# Substitutions in a minibinder against a Bacillaceae DUF3888 domain-containing protein

Target, the DUF3888 domain-containing protein: MFKRIALLSITFLMITTSFFTNHSWALEPPPNDLTIGTGSTANDYQILASQYFMSGQSTIQALSSTKVRVSADTRAYRPVDRISVDMYLERWDSGKGQWVNVLFIGSATNYYSFFVSSTKDVNVLKDSYYRTKVIHHLVQAGISEQKTSISSYVYTK

Starting binder, 80 residues: QPPGNFSEEEEKKYEKLYEKWKEFVKLVRRKIKEMGAENYTFEDLEKDYKEFFSEDELKMLKKIVSKEDLEDLLRKLKAE

Computed backbone of the complex, before any changes:
Amino acid sequence: MFKRIALLSITFLMITTSFFTNHSWALEPPPNDLTIGTGSTANDYQILASQYFMSGQSTIQALSSTKVRVSADTRAYRPVDRISVDMYLERWDSGKGQWVNVLFIGSATNYYSFFVSSTKDVNVLKDSYYRTKVIHHLVQAGISEQKTSISSYVYTK
Amino acid sequence: QPPGNFSEEEEKKYEKLYEKWKEFVKLVRRKIKEMGAENYTFEDLEKDYKEFFSEDELKMLKKIVSKEDLEDLLRKLKAE
Repeated sequence: MFKRIALLSITFLMITTSFFTNHSWALEPPPNDLTIGTGSTANDYQILASQYFMSGQSTIQALSSTKVRVSADTRAYRPVDRISVDMYLERWDSGKGQWVNVLFIGSATNYYSFFVSSTKDVNVLKDSYYRTKVIHHLVQAGISEQKTSISSYVYTK
Repeated sequence: QPPGNFSEEEEKKYEKLYEKWKEFVKLVRRKIKEMGAENYTFEDLEKDYKEFFSEDELKMLKKIVSKEDLEDLLRKLKAE
């Protein structure tokens, strides 16, 4: 009898704690993996082997309260037919507790190459959280390899 | 191999190598256009490759660009 009451109380507390914790992070973005000079690489699915794709990187830097600098690169183990970055800007929407895509920043493509990079300065709103999401893509001999990276975030104060 | 372990100096060398590779591809494309595809051979490409890059750059490129990759590059640029 007392064991059932104690179990329900623990379960209720865990549910309440999780919900409250999630609400706190809805007002501010959750922490990203922060490494100096690099963004994190994240995929919608795991590729067990990458034949050509070596790495993809993305970074964002606040230059001022109204301007950010986004950089991205894609690297291959060997020259490939096509190699690219597609760069997106995301802003934290505290009302939704989500990152939302607010801009397609641009893309860069190289042919018969093992590297591509792009750096862009972008006008932004002050007092907001921003990150970049970058699609890294290459094609070699009809084989397509794609990965997505997401940078750490910055605050435009 | 992830690049996250590269020093800042190594990253700069890699980026400079990439820019120089881009110029090499442009050079080969120009030579094919000027000489004609049938007159620019793989032997010409190998000579241009070894002359265009420094010994240090060639050492780095050996890890990235094989002979087969150079043959493939020539074939694809001729087909443009």

The site combined strands and loops of the target. It presented a nonpolar surface formed by Pro79, Tyr112, Phe114 and Phe115, together with the charged residues Arg75, Arg78 and Asp81. The starting binder met it mainly through helices 1, 3 and 4. All structures and binding outcomes were computed predictions, and none was measured experimentally.

1. Scoring of K76L placed its predicted binding far below that of the starting design. In helix 4, binder Lys76 had formed a salt bridge with target Asp81 and rested against target Tyr112. The mutant could not be positioned reliably. Leucine is nonpolar and cannot pair with a carboxylate, so the missing charge was a likely cause.

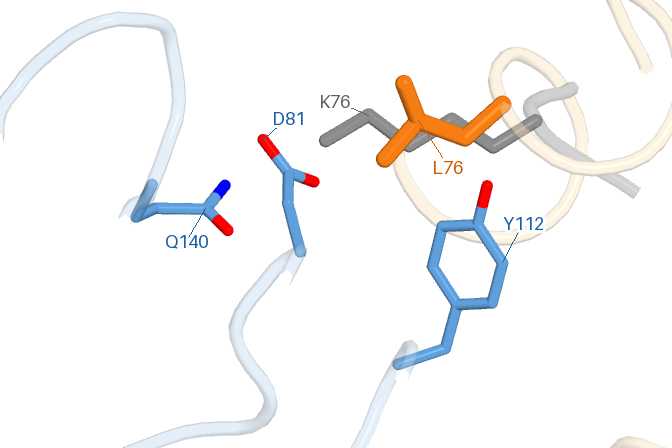
K76L with target Asp81, Tyr112 and Gln140, showing the old side chain in gray, the new one in orange and target residues in blue. Here and below, any dashes link polar atoms that lie close in one sampled model; a bond that most other predictions lack is treated as absent in the text.

2. The predicted effect of I64F/V65I was unfavorable for binding. At the end of helix 3, binder Ile64 had contacted target Arg78 and Phe114, whereas phenylalanine lay against target Met54 and Tyr77. At binder loop position 65, isoleucine kept target Pro79 and added Phe114. The ring may have fitted the original space poorly, but neither substitution was tested alone.

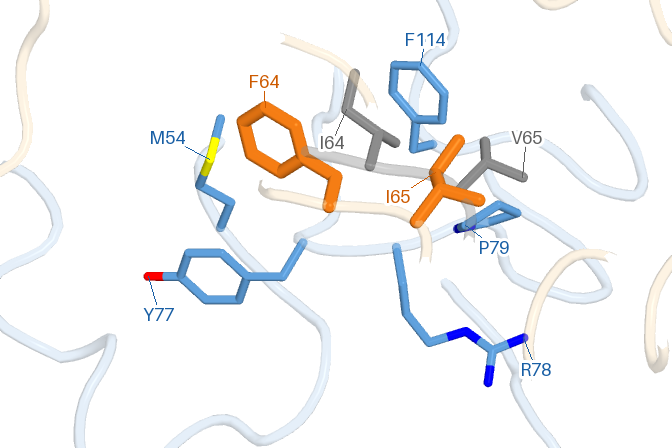
I64F/V65I with target Met54, Tyr77, Arg78, Pro79 and Phe114.

3. With L73V, the predicted affinity stayed about where it was. Both side chains reached target Tyr112 from helix 4, suggesting that a smaller aliphatic group sufficed. New hydrogen bonds from binder Asp72 to target Gln140 and binder Glu80 to target Tyr112 brought no net advantage, and the starting design was retained.

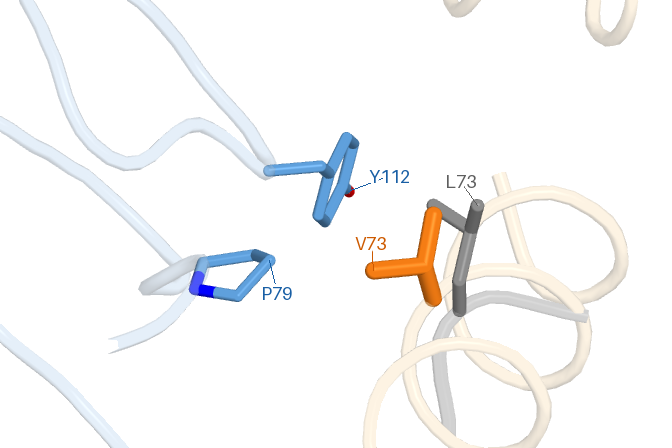
L73V with target Pro79 and Tyr112.

4. Modelling placed W21S far below the starting design. Binder Trp21, in helix 1, had covered target Pro79, Ser113 and Phe114 and hydrogen-bonded to the backbone of target Tyr112. No dependable binding arrangement emerged with serine, probably because it was too small to replace that nonpolar surface.

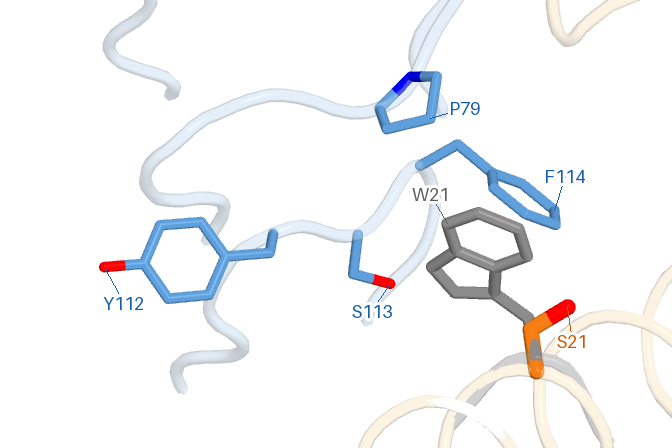
W21S laid onto the earlier design's pose, with target Pro79, Tyr112, Ser113 and Phe114.

5. The computed effect of Y14F/W21F was strongly unfavorable for binding. Both original helix 1 residues had contacted target Phe114, and the mutant's placement was uncertain. The pair remained aromatic but lost the tyrosine hydroxyl, the indole NH and some ring area. Aromatic character alone thus appeared insufficient, although the loss could not be assigned to either position.

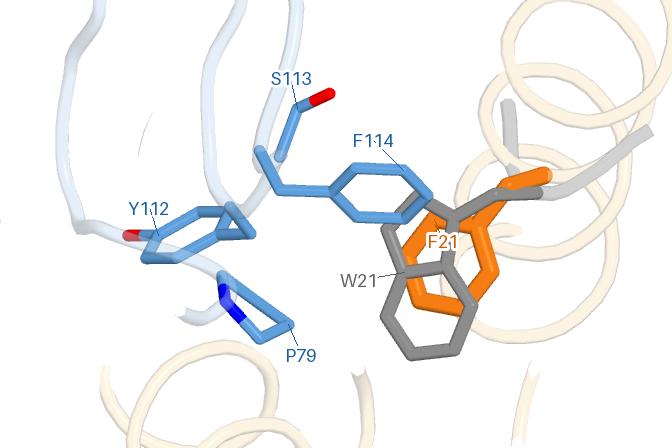
W21F with target Pro79, Tyr112, Ser113 and Phe114.

6. With P3G, the modelled affinity was essentially unchanged. Binder Pro3, in the N-terminal loop, had rested on target Ser55, whereas glycine only grazed target Met54. The proline contact seemed to contribute little, and the substitution was not kept.

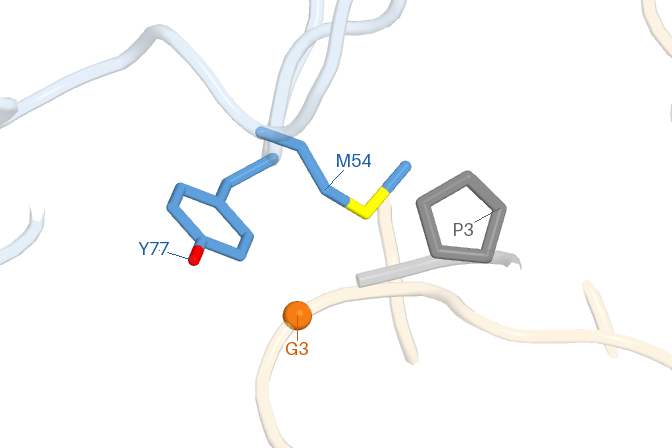
P3G with target Met54 and Tyr77, the old binder laid onto the new pose.

7. Scoring of D69Y put its predicted binding far below that of the starting design. Binder Asp69, in helix 4, had formed a salt bridge with target Arg78 and touched target Pro79. The mutant gave no trustworthy complex. Exchanging a compact anion for a bulky neutral ring apparently cost more than this version of the interface could absorb.

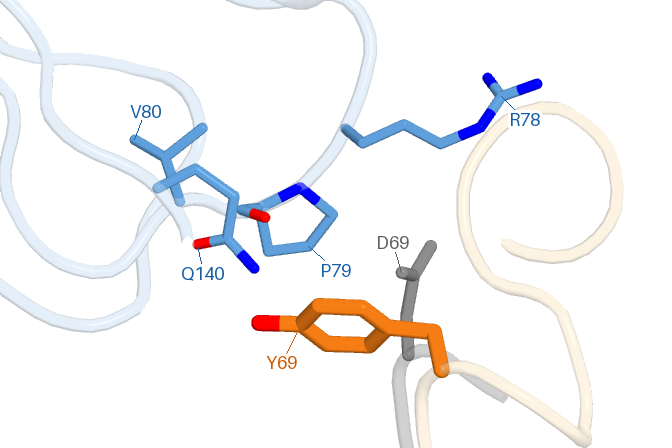
D69Y with target Arg78, Pro79, Val80 and Gln140.

8. The predicted effect of F6Y was favorable for binding, and this mutant became the best design so far. In the binder's N-terminal loop, Phe6 had only brushed target Arg75, and Tyr6 made no consistent contact with the target. Binder Pro3 also left target Ser55. The contacts did not explain the gain.

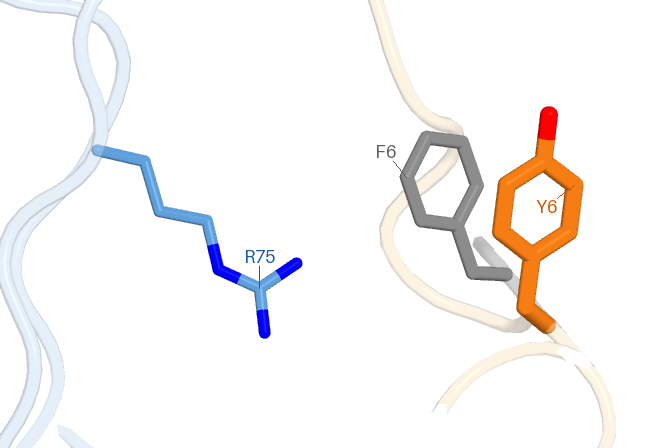
F6Y with target Arg75.

9. With Y18N, the predicted affinity rose, and the substitution was carried forward alongside F6Y. In helix 1, binder Tyr18 had contacted target Phe114 and Phe115 and hydrogen-bonded to target Ser117. Asparagine still contacted both phenylalanines, and it hydrogen-bonded to their backbone and to target Ser113. Its short amide, both donor and acceptor, plausibly suited the exposed main chain. Binder Glu15 and Lys22 also gained hydrogen bonds to target Ser117 and Asn110, respectively.

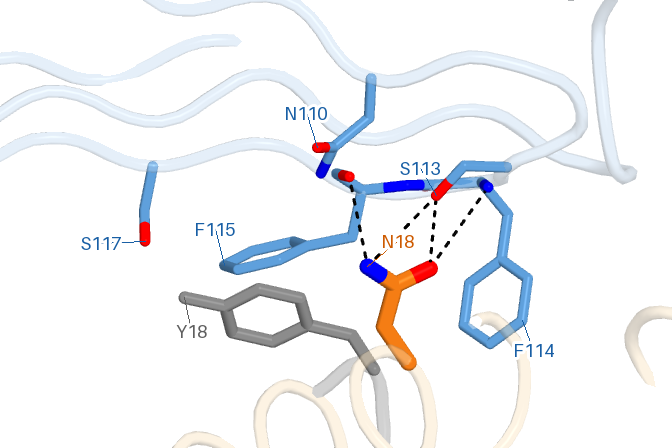
Y18N with target Asn110, Ser113, Phe114, Phe115 and Ser117.

10. Modelling placed K76M below the best design so far. Methionine made only marginal contact with target Asp81, giving up the lysine's salt bridge and its packing against target Tyr112. Binder Asp72 also lost its hydrogen bond to target Gln140. Since methionine approximates lysine's shape, this result and K76L together pointed to a role for the positive charge.

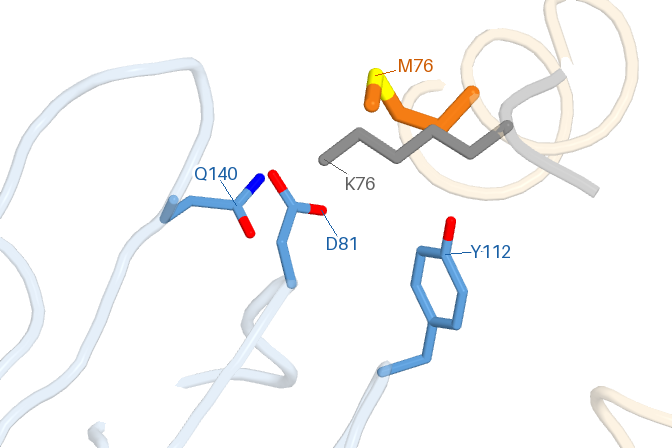
K76M with target Asp81, Tyr112 and Gln140.

11. The computed effect of R29L was neutral for binding, and it was not kept. Binder Arg29, in helix 1, had scarcely reached target Tyr112, and leucine found no lasting partner, as expected of a peripheral position. Binder Asp72 lost its links to target Arg78 and Gln140, while binder Glu80 settled against target Tyr112.

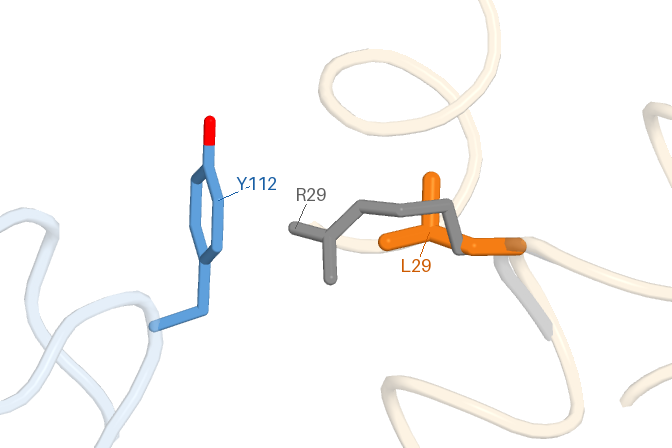
R29L with target Tyr112.

12. With E11Y/V65L, the predicted affinity fell sharply. Binder Glu11, in helix 1, had lightly touched target Gln57 and Arg75; tyrosine lay against that arginine, while binder Leu65 kept the valine's contact with target Pro79. Binder Tyr6, Glu15 and Asp72 lost interactions with target Arg75, Ser117 and Arg78, respectively. Added bulk at either position may have disturbed the surrounding interface.

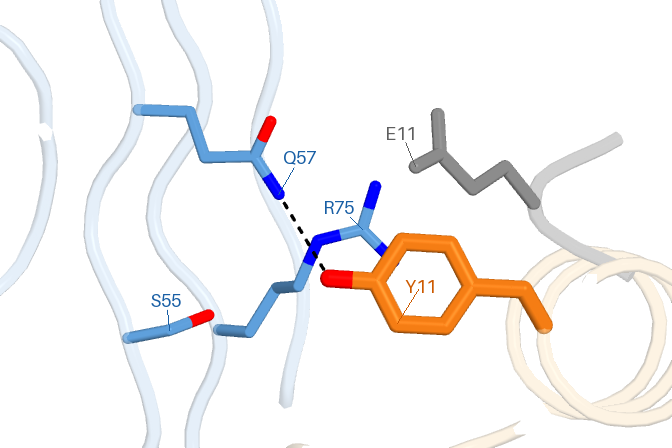
E11Y with target Ser55, Gln57 and Arg75.

13. Scoring of P2M/E80Q left its predicted binding level with that of the best design so far, which was retained. Neither proline nor methionine engaged the target steadily from the binder's N-terminal loop. At the other terminus, binder Gln80 preserved the glutamate's hydrogen bond to target Tyr112, which apparently did not require a charge.

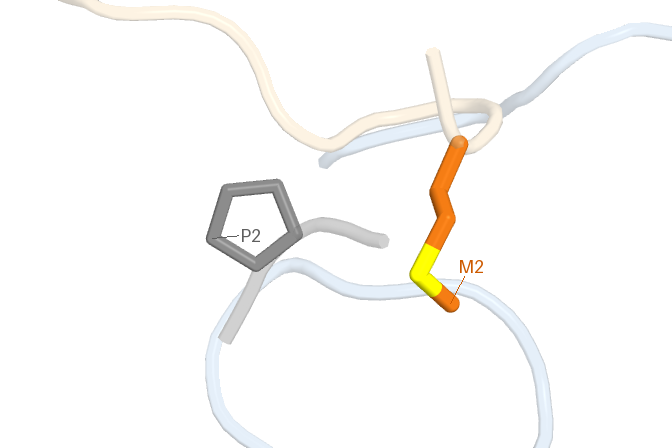
P2M, the old binder laid onto the new pose, with no target residue near enough to be drawn.

14. The predicted effect of D69Y/D72S was neutral for binding, and the pair was not kept. Both helix 4 aspartates had formed salt bridges with target Arg78. Binder Tyr69 instead lay against target Pro79, binder Ser72 had no stable partner, and binder Glu15 gained a salt bridge with target Arg75. The contrast with mutant 7 suggested that the cost of D69Y depended on context: D72S, the inherited F6Y/Y18N, or both may have offset it.

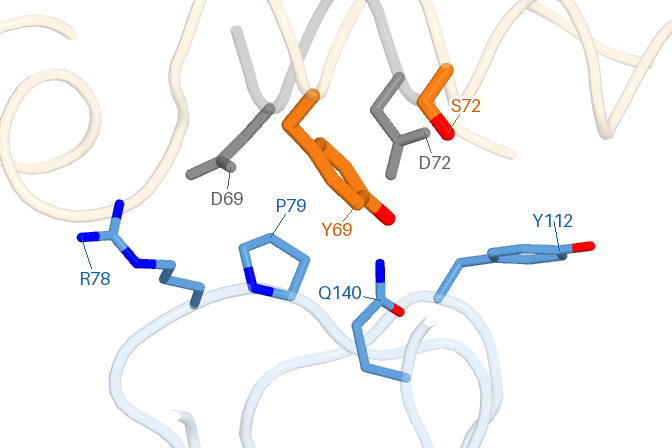
D69Y/D72S with target Arg78, Pro79, Tyr112 and Gln140.

15. With E11N/K59E, the modelled affinity rose, and both substitutions were carried forward. Where binder Glu11 had made only glancing contacts, asparagine hydrogen-bonded to target Arg75 and lay against target Phe115. Binder position 59, in helix 3, had no regular target contact in either form. The compact amide offered the more direct explanation, but an effect of the charge reversal could not be excluded.

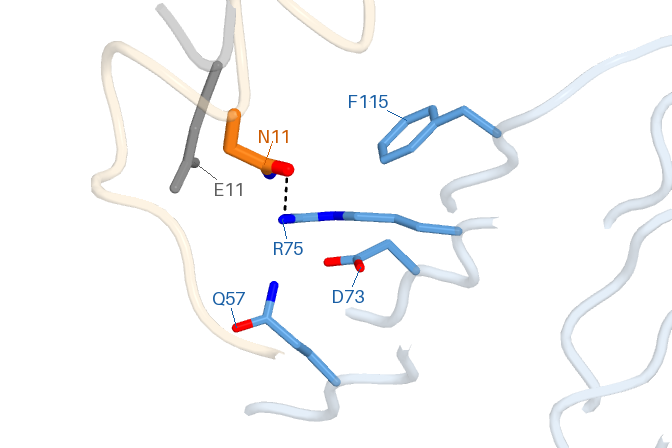
E11N with target Gln57, Asp73, Arg75 and Phe115.

16. Modelling placed W21Y/S66F above the best design so far, which it replaced. Binder Tyr21 kept the tryptophan's contacts with target Pro79 and Phe114 but not its hydrogen bond to the backbone of target Tyr112. In the loop after helix 3, binder Phe66 reached target Arg78, which serine had not engaged. Aromatic rings can pack favorably against arginine, so this contact may have helped, although the two contributions were not separated.

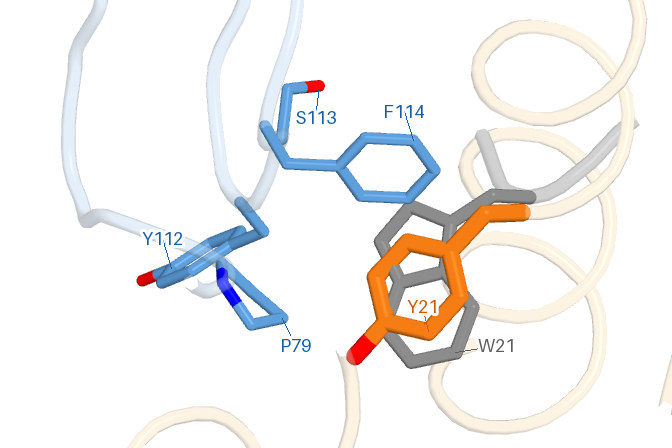
W21Y with target Pro79, Tyr112, Ser113 and Phe114.

17. The computed effect of Y14S/F66M was neutral for binding, and the pair was not adopted. Binder Ser14 kept the tyrosine's hydrogen bond to target Arg75 and contact with target Phe115, but lost its packing against target Arg75 and Phe114. Binder Met66 still lay against target Arg78, and binder Tyr6 gained a backbone hydrogen bond to target Gln57. A hydroxyl at binder position 14 and a sizeable nonpolar group at 66 appeared sufficient here.

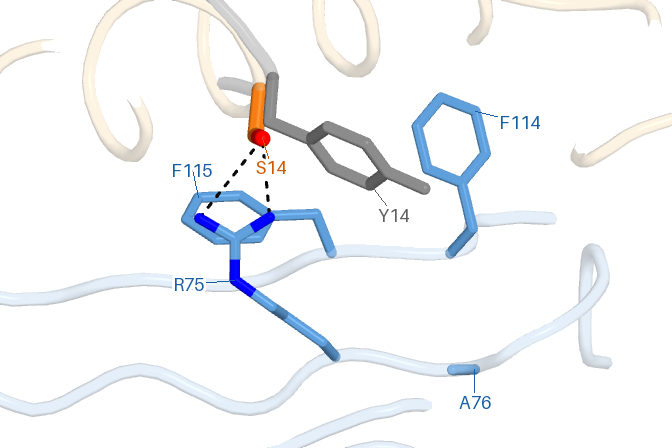
Y14S with target Arg75, Ala76, Phe114 and Phe115.

18. With R29W/V65M, the predicted affinity fell. Binder Trp29 lacked even the arginine's slight contact with target Tyr112, while binder Met65 remained against target Pro79. These contacts did not account for the decline. Every mutant that enlarged binder Val65 fared worse, hinting at limited room, but each carried a second substitution.

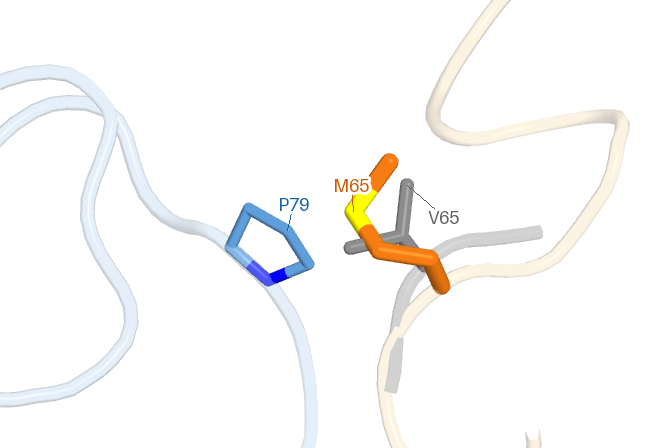
V65M with target Pro79.

The best design overall was mutant 16, which carried F6Y/E11N/Y18N/W21Y/K59E/S66F. Its predicted binding was far better than that of the starting design, and its interface was modelled with confidence.

Final binder: QPPGNYSEEENKKYEKLNEKYKEFVKLVRRKIKEMGAENYTFEDLEKDYKEFFSEDELEMLKKIVFKEDLEDLLRKLKAE

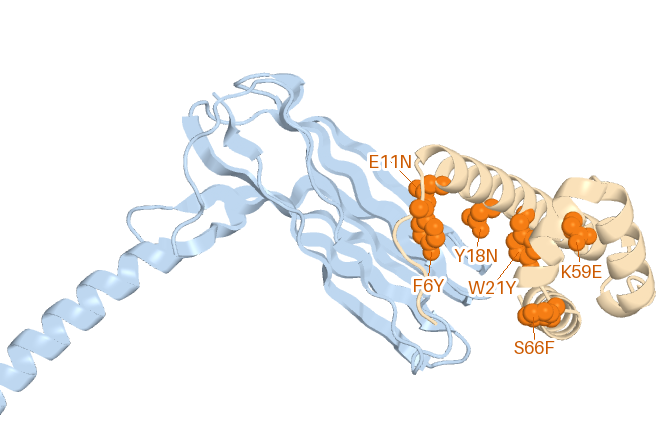
The whole final complex, with the target in pale blue, the binder in pale orange and side chains that differ from the start as orange spheres.

Taken together, the predictions favored a nonpolar core over target Pro79 and Phe114. In the final model, binder Tyr21 contacted both, supported by binder Leu17, Leu61, Ile64 and Val65. Position 21 was best served by a large ring bearing a polar group, as in tyrosine or tryptophan. Aliphatic side chains at binder positions 25, 73 and 77 covered target Tyr112, and either phenylalanine or methionine at binder position 66 suited target Arg78.

Along the target strands, the predictions favored compact hydrogen-bonding groups. Binder Asn18 engaged target Ser113 and the backbone of target Phe114 and Phe115. Binder Asn11 bonded to target Asp73 in the final model, and a hydroxyl at binder position 14 met target Arg75. Binder Tyr6, initially without a steady partner, ended with a hydrogen bond to target Ser55. The clearest charge preference was for binder Lys76 opposite target Asp81, whereas the need for binder Asp69 opposite target Arg78 depended on the rest of the sequence.

The predictions argued against nonpolar replacements for binder Lys76 and against a small residue at binder position 21. Less certainly, because these changes came only in pairs, they disfavored extra bulk at binder positions 11, 64 and 65, and phenylalanine at both 14 and 21. The substitutions tried at binder positions 2, 3, 29 and 80 offered no predicted gain.